Fitting a minibinder to a DUF35 domain-containing protein

A surface that mixes aromatic rings with charged side chains poses a double problem: a binder must cover the rings without burying charges that have no partner. The target here, a DUF35 domain-containing protein from Sulfolobaceae, presents such a surface.

Target sequence: MKLEEIYAKYDEIIRKDSSLPYVKCEDCNYTFFYARHFCPKCGSRNIEVLKSSGIGKVFSWTKIYRKGETWIYGIVELEEGFKVYCNFTEDVKIGDKVKVKVIRTDKYYSILASQI

Starting minibinder, 85 residues: DPLEEAIEALEEILEREGKIPKSQEFVKELLAELKFFARYDRSEGGREVIKERIKEAIEKLEEKIDDSKLKKALKEALEDVLEAL

Folding the sequences together gives this model.
């Protein structure tokens, strides 16, 4: 599977389901978010593009103040075993259970996490 | 898109090296993150995190890469990405 094909599958998952895509290595079961055509852990080319459940836990967070606004940003660890940077829709604590979605805002995508 | 052009220039430098030494793996990891930020997360929070990671990578170049011409090329490419953010 070429990198372009991985990006096309990512875009389809986001467009159809507003869901977080990821890659799973079929040889070692490692999961990762930043697309590569090979597993970064074991080097296998046997990889599969999947749709995350979006269920995860807050791993870290920080507040960012810019342009008169406050943003809550940090890392979520997904049930599938990989981490991703997310924008939080509300104040969170480390360990809080969240649901992650990918939405389009203006011309860009945004990865959002909300408490559940 | 100036950010995408800067990221492509960084990628081109890494491709010219052929065999990838271990000392350059951190720049390849950063390249993957930059490409994802440019495509999937152009939020203010994401922008600030990426800036910090680029600054950290520039510091690592001084420590981990001995080839002065390669080090200078990578540093300049990373600074161009910072300027485009």
């Amino acid at each position: 599977m070429k990198l372009e094909e991985i990006y096309a599958k990512y875009d389809e998952i986001i467009r159809k389901d507003s869901s977080l895509p990821y890659v799973k290595c079929e040889d070692c079961n490692y999961t990762f978010f930043y697309a590569r055509h090979f597993c970064p852990k074991c080097g296998s080319r046997n990889i599969e593009v999947l749709k995350s459940s979006g269920i995860g836990k807050v791993f870290s967070w920080t507040k960012i103040y810019r342009k008169g606004e406050t943003w809550i940003y940090g890392i979520v660890e997904l049930e599938e075993g990989f981490k991703v940077y997310c924008n939080f829709t509300e104040d969170v604590k480390i360990g809080d259970k969240v649901k992650v979605k990918v939405i389009r805002t203006d011309k860009y995508y945004s990865i959002l996490a909300s408490q559940i | 898109d100036p950010l995408e052009e800067a990221i492509e220039a960084l990628e081109e430098i890494l491709e010219r090296e052929g065999k990838i030494p271990k000392s350059q793996e951190f720049v390849k990891e950063l390249l993957a993150e930059l490409k994802f930020f440019a495509r999937y997360d152009r939020s203010e929070g994401g922008r600030e995190v990426i800036k910090e990671r680029i600054k950290e990578a520039i510091e690592k170049l001084e420590e981990k890469i001995d080839d002065s011409k390669l080090k200078k090329a990578l540093k300049e490419a990373l600074e161009d990405v910072l300027e485009a953010l």

All structures and binding effects described here come from computation, not experiment. Each step makes substitutions in the incumbent, the best design so far. Residues belong to the binder unless identified as the target's.

1. What does R42I + G46F + R53I do to the starting design? Prediction: computed binding stays about the same. These substitutions add hydrophobic side chains to helix 3 and the loop before it, but neither design docks convincingly, so there are no contacts to interpret. The start remains the incumbent.

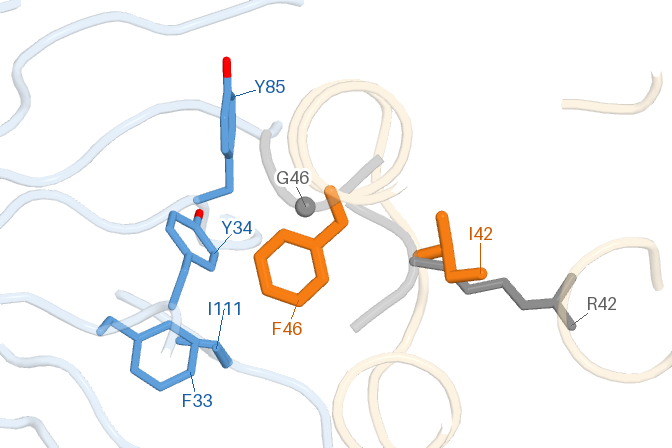
G46F and R42I near target Phe33, Tyr34, Tyr85 and Ile111, with the designs superimposed, old side chains gray, new ones orange and target residues blue. Throughout, dashed lines are the polar contacts of just the one model drawn; the text follows the consensus of the predictions, so the two can differ.

2. How does F36D + Y40F in helix 2 fare? Prediction: computed binding goes down. One ring gives way to a carboxylate and another loses its hydroxyl. With no reliable placement on the target, the cause is unclear, and the pair is dropped.

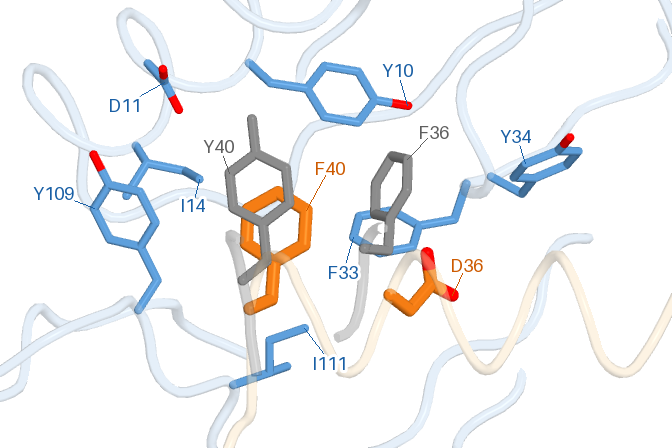
F36D and Y40F among target Tyr10, Asp11, Ile14 and Phe33.

3. What about E29W + Y40L on the same helix? Prediction: weaker predicted binding. An acid becomes a large aromatic and a tyrosine becomes aliphatic, but the complex is again too uncertain to explain the result. Neither is kept.

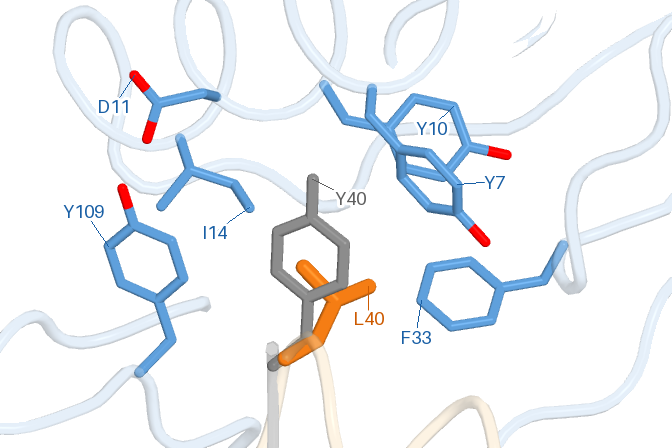
Y40L near target Tyr7, Tyr10, Asp11 and Ile14.

4. What follows from K28D + L31A, also in helix 2? Prediction: computed binding goes up sharply. A well-defined complex appears, with Asp28 forming a salt bridge to target Arg36, which the old lysine would plausibly repel. Ala31 makes no consistent target contact, although this step cannot separate the two contributions. Both enter the incumbent.

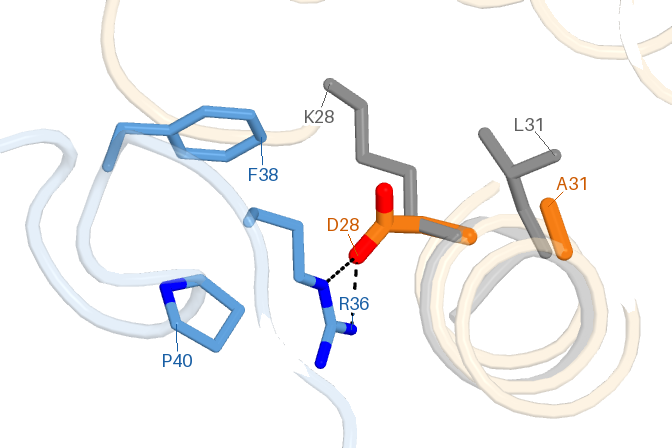
K28D and L31A, with the designs superimposed, beside target Arg36, Phe38 and Pro40.

5. Does E33Y in helix 2 change anything? Prediction: predicted binding is stronger. Glu33 rests against target Tyr34; the tyrosine keeps that contact, reaches target Tyr85 and hydrogen-bonds to target Tyr73. These gains seem to outweigh Arg16 leaving target Phe38, and Tyr33 is carried forward.

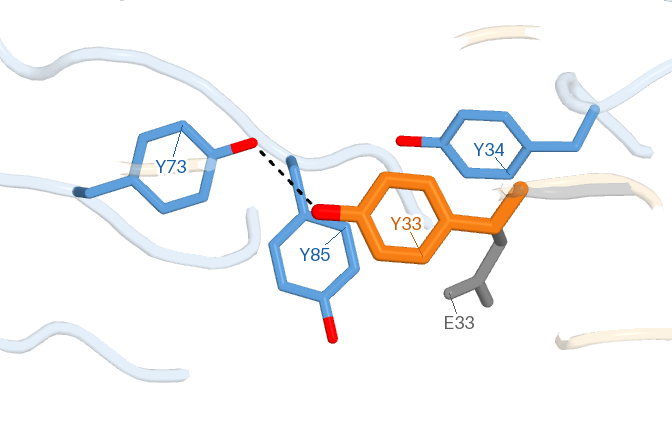
E33Y with target Tyr34, Tyr73 and Tyr85.

6. Where does I20V + R39V + G46W lead? Prediction: computed binding falls steeply. In the incumbent, loop residue Ile20 lies against target Phe38, Arg39 skims target Tyr7 and its surroundings, and Gly46 grazes target Tyr73. The variant has no dependable binding mode and is discarded. Crowding by tryptophan is possible, but no substitution is isolated.

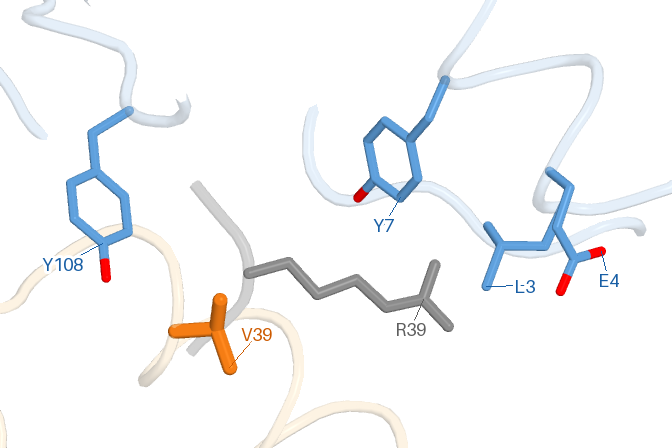
R39V, with the designs superimposed, near target Leu3, Glu4, Tyr7 and Tyr108.

7. What is the effect of I50F in helix 3? Prediction: much weaker predicted binding. Neither side chain holds a target contact, yet the binder shifts, separating Ile20 from target Phe38 and Tyr33 from target Tyr73 and Tyr85. The harm appears indirect, and Ile50 stays.

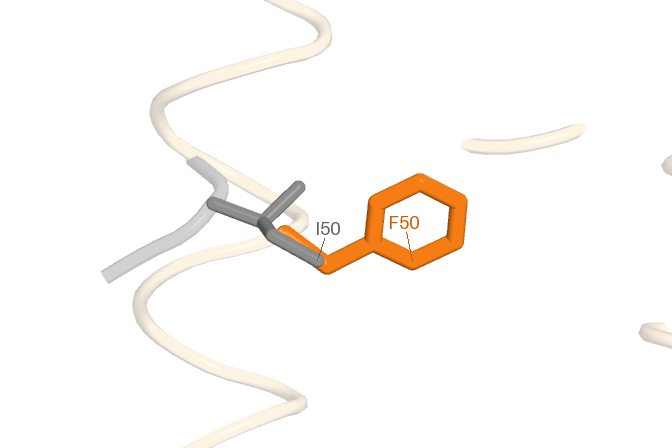
I50F, with no target residue near enough to draw.

8. How does helix 3 take G45A? Prediction: computed binding goes far down. Gly45 only brushes target Ile64 and Tyr73, whereas alanine presses against target Trp71 and Tyr73. The binder moves, gaining contacts that include a Glu29 salt bridge to target Arg36, but Ile20, Ala32 and Phe36 lose target Phe38, Tyr34 and Ile111, respectively. That exchange seems costly, and glycine is retained.

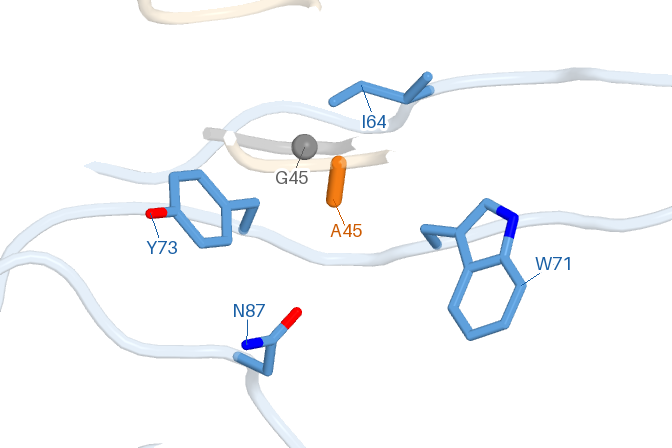
G45A beside target Ile64, Trp71, Tyr73 and Asn87.

9. What happens with K35M in helix 2? Prediction: predicted binding is far weaker. Lys35 makes only glancing contact with target Leu3, yet with methionine the binder can no longer be placed reliably. So slight a contact does not explain the loss. Lysine stays.

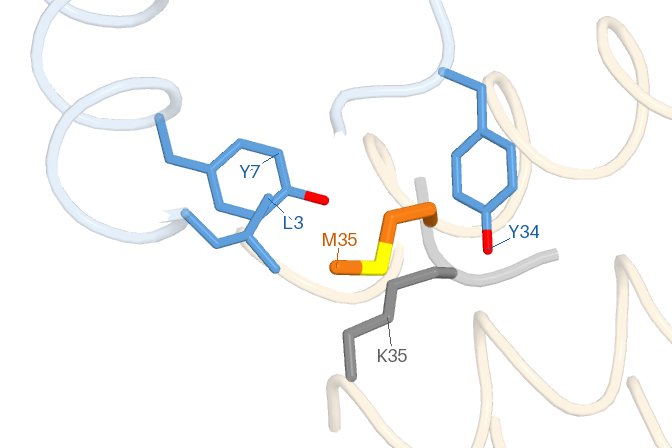
K35M near target Leu3, Tyr7 and Tyr34.

10. What does D28K do? Prediction: computed binding drops heavily. The salt bridge to target Arg36 becomes a faint contact between two positive side chains, and a new Arg39 bridge to target Asp11 does not compensate. Because Ala31 is still present, this reversal shows that Asp28 matters in its own right, and it remains.

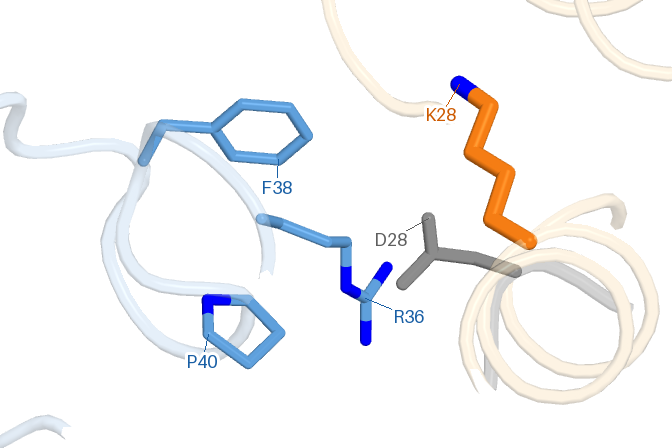
D28K beside target Arg36, Phe38 and Pro40.

11. How does K19R + Y33E + G45A compare with the incumbent? Prediction: computed binding goes up. In the loop, Lys19 lies against target Cys42, while arginine only grazes target Lys41 and Cys42. Glu33 keeps target Tyr34 but gives up target Tyr73 and Tyr85, and Ala45 meets target Trp71 and Tyr73. Phe36 trades target Tyr7 for target Ile14, as Lys35 and Arg39 settle onto that tyrosine. G45A alone was harmful, so context matters: perhaps Tyr33 and Ala45 compete for room around target Tyr73. All three substitutions are adopted.

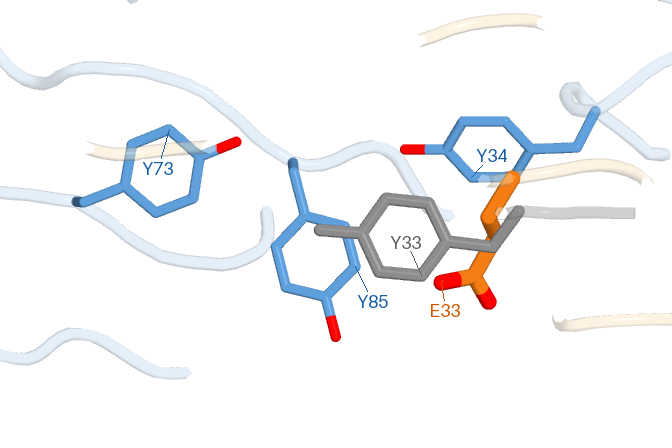
Y33E with target Tyr34, Tyr73 and Tyr85.

12. What comes of I7V + I50F + R53K? Prediction: essentially unchanged computed binding. Position 7 in helix 1 has no lasting target contact either way. Lys53 preserves the arginine's hydrogen bond to target Tyr85, and Phe50 now reaches that ring. Gains may be offset by Phe36 losing target Ile14, while Arg39 switches its salt bridge from target Asp11 to target Glu4. The incumbent stands.

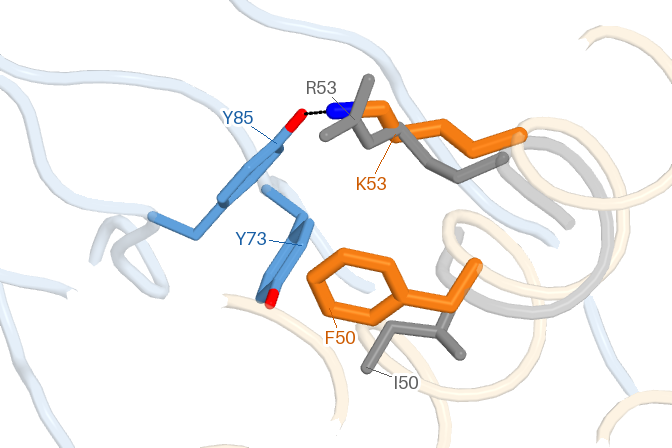
R53K and I50F near target Tyr73 and Tyr85.

13. And K35M + G46A + I50F? Prediction: predicted binding is weaker. Ala46 and Phe50 pack against target Tyr73 and Tyr85, respectively, but Met35 lacks the lysine's contact with target Tyr7. Phe36 also leaves target Ile14, and Arg39 loses target Asp11. Added packing on helix 3 apparently fails to repay the losses on helix 2, and the set is dropped.

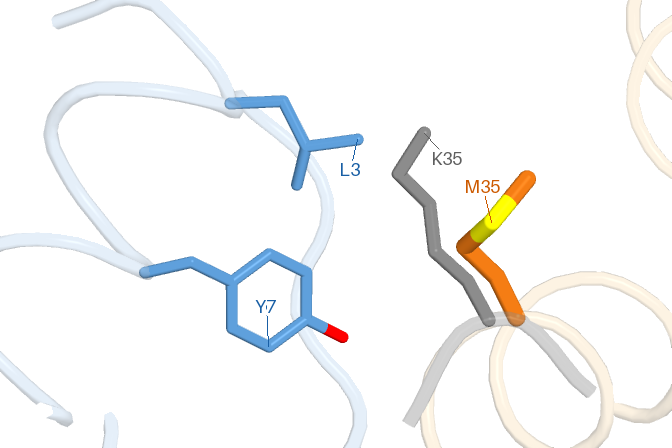
K35M beside target Leu3 and Tyr7.

14. What does G46A do alone? Prediction: computed binding goes down. The methyl turns a light touch on target Tyr73 into packing, while helix 2 rearranges its contacts: despite some gains, Phe36 loses target Ile14 and Tyr40 loses target Arg15. Glycine may let the binder sit better, and it is kept.

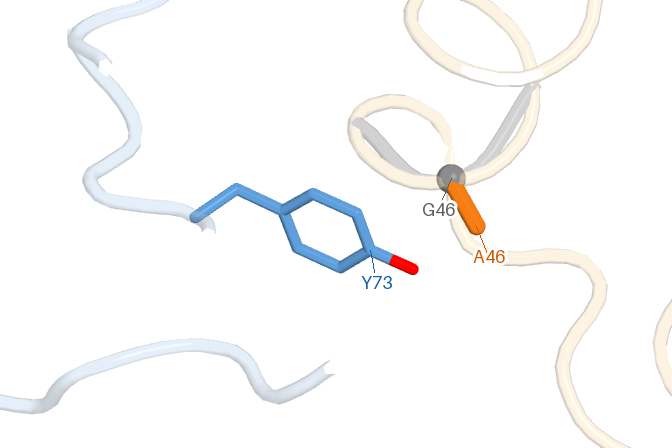
G46A next to target Tyr73.

15. What about E17Q + G46A? Prediction: weaker predicted binding again. The neutral amide removes loop residue Glu17's salt bridge to target Arg45, and Ala46 once more leans on target Tyr73. Given step 14, the alanine could account for the decline. Neither is retained.

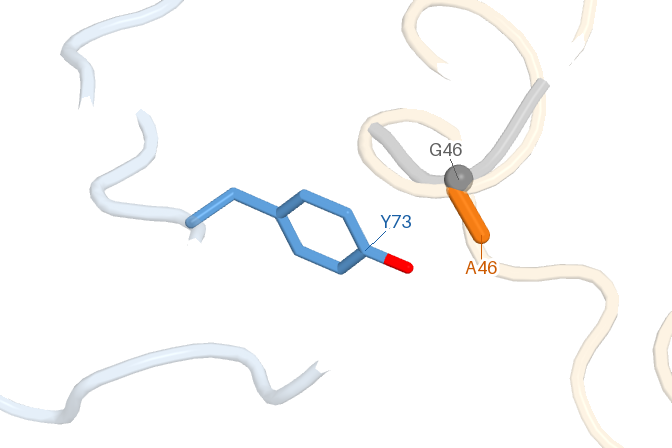
G46A and target Tyr73.

16. How does I20M + A32L + D41Y fare? Prediction: computed binding goes down a long way. Met20 loses target Phe38, while Leu32 keeps the alanine's partners, target Tyr34 and Arg36. Unlike the peripheral Asp41, Tyr41 nestles against target Phe33, Tyr85 and Ile111. However, Phe36 exchanges target Ile14 and Ile111 for other neighbours, and the Asp28 salt bridge breaks. Extra bulk on helix 2 may displace these anchors. The variant is set aside.

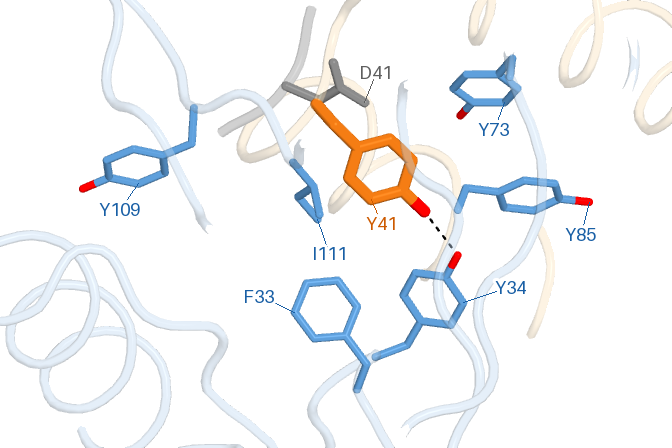
D41Y among target Phe33, Tyr34, Tyr85 and Ile111.

17. What does E17Q do alone? Prediction: computed binding holds about level. The salt bridge to target Arg45 disappears at little apparent cost, perhaps because water solvates these charges nearly as well as they pair. This points to G46A as the likely problem in step 15. The incumbent is unchanged.

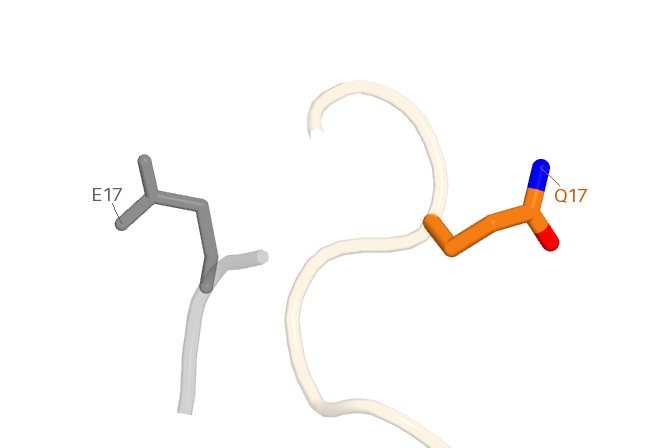
E17Q, with the designs superimposed and no target residue near enough to draw.

The best design comes from step 11. It differs from the start by K19R + K28D + L31A + G45A, and its predicted binding is far stronger, with a well-defined modelled interface.

Final sequence: DPLEEAIEALEEILEREGRIPKSQEFVDELAAELKFFARYDRSEAGREVIKERIKEAIEKLEEKIDDSKLKKALKEALEDVLEAL

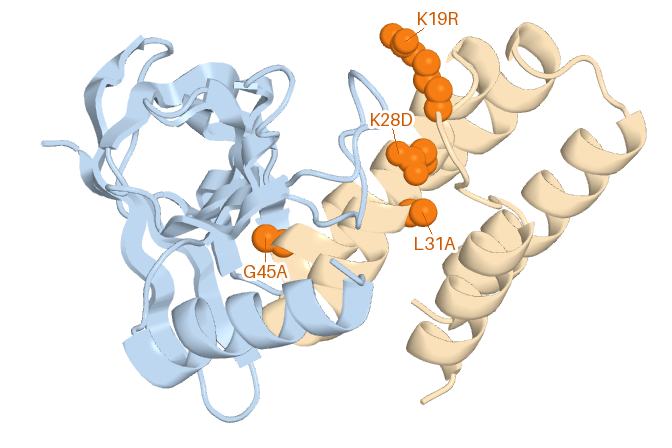
The final complex, with the target pale blue, the binder pale orange and side chains that differ from the start as orange spheres.

The predictions favor an acid at binder position 28, facing target Arg36; the Glu17 salt bridge appears dispensable. Helix 2 carries much of the modelled interface. Aromatic Phe36 contacts target Ile14, Phe33, Tyr34 and Ile111, while Tyr40 lies against target Tyr7, Tyr10 and Ile14 and hydrogen-bonds to target Asp11. Long, basic Lys35 and Arg39 cover target Tyr7, and in the loop, hydrophobic Ile20 meets target Phe38.

On helix 3, the predictions favor small residues near target Tyr73: glycine at 46, and alanine at 45 when accompanied by Glu33 and Arg19. Val49 and a hydrogen-bond donor at 53 engage target Tyr85, and Glu48 pairs with target Arg66, though these roles are not tested singly. The predictions argue against a positive charge at 28, methionine at 35, and added bulk that gains a local contact while displacing established ones.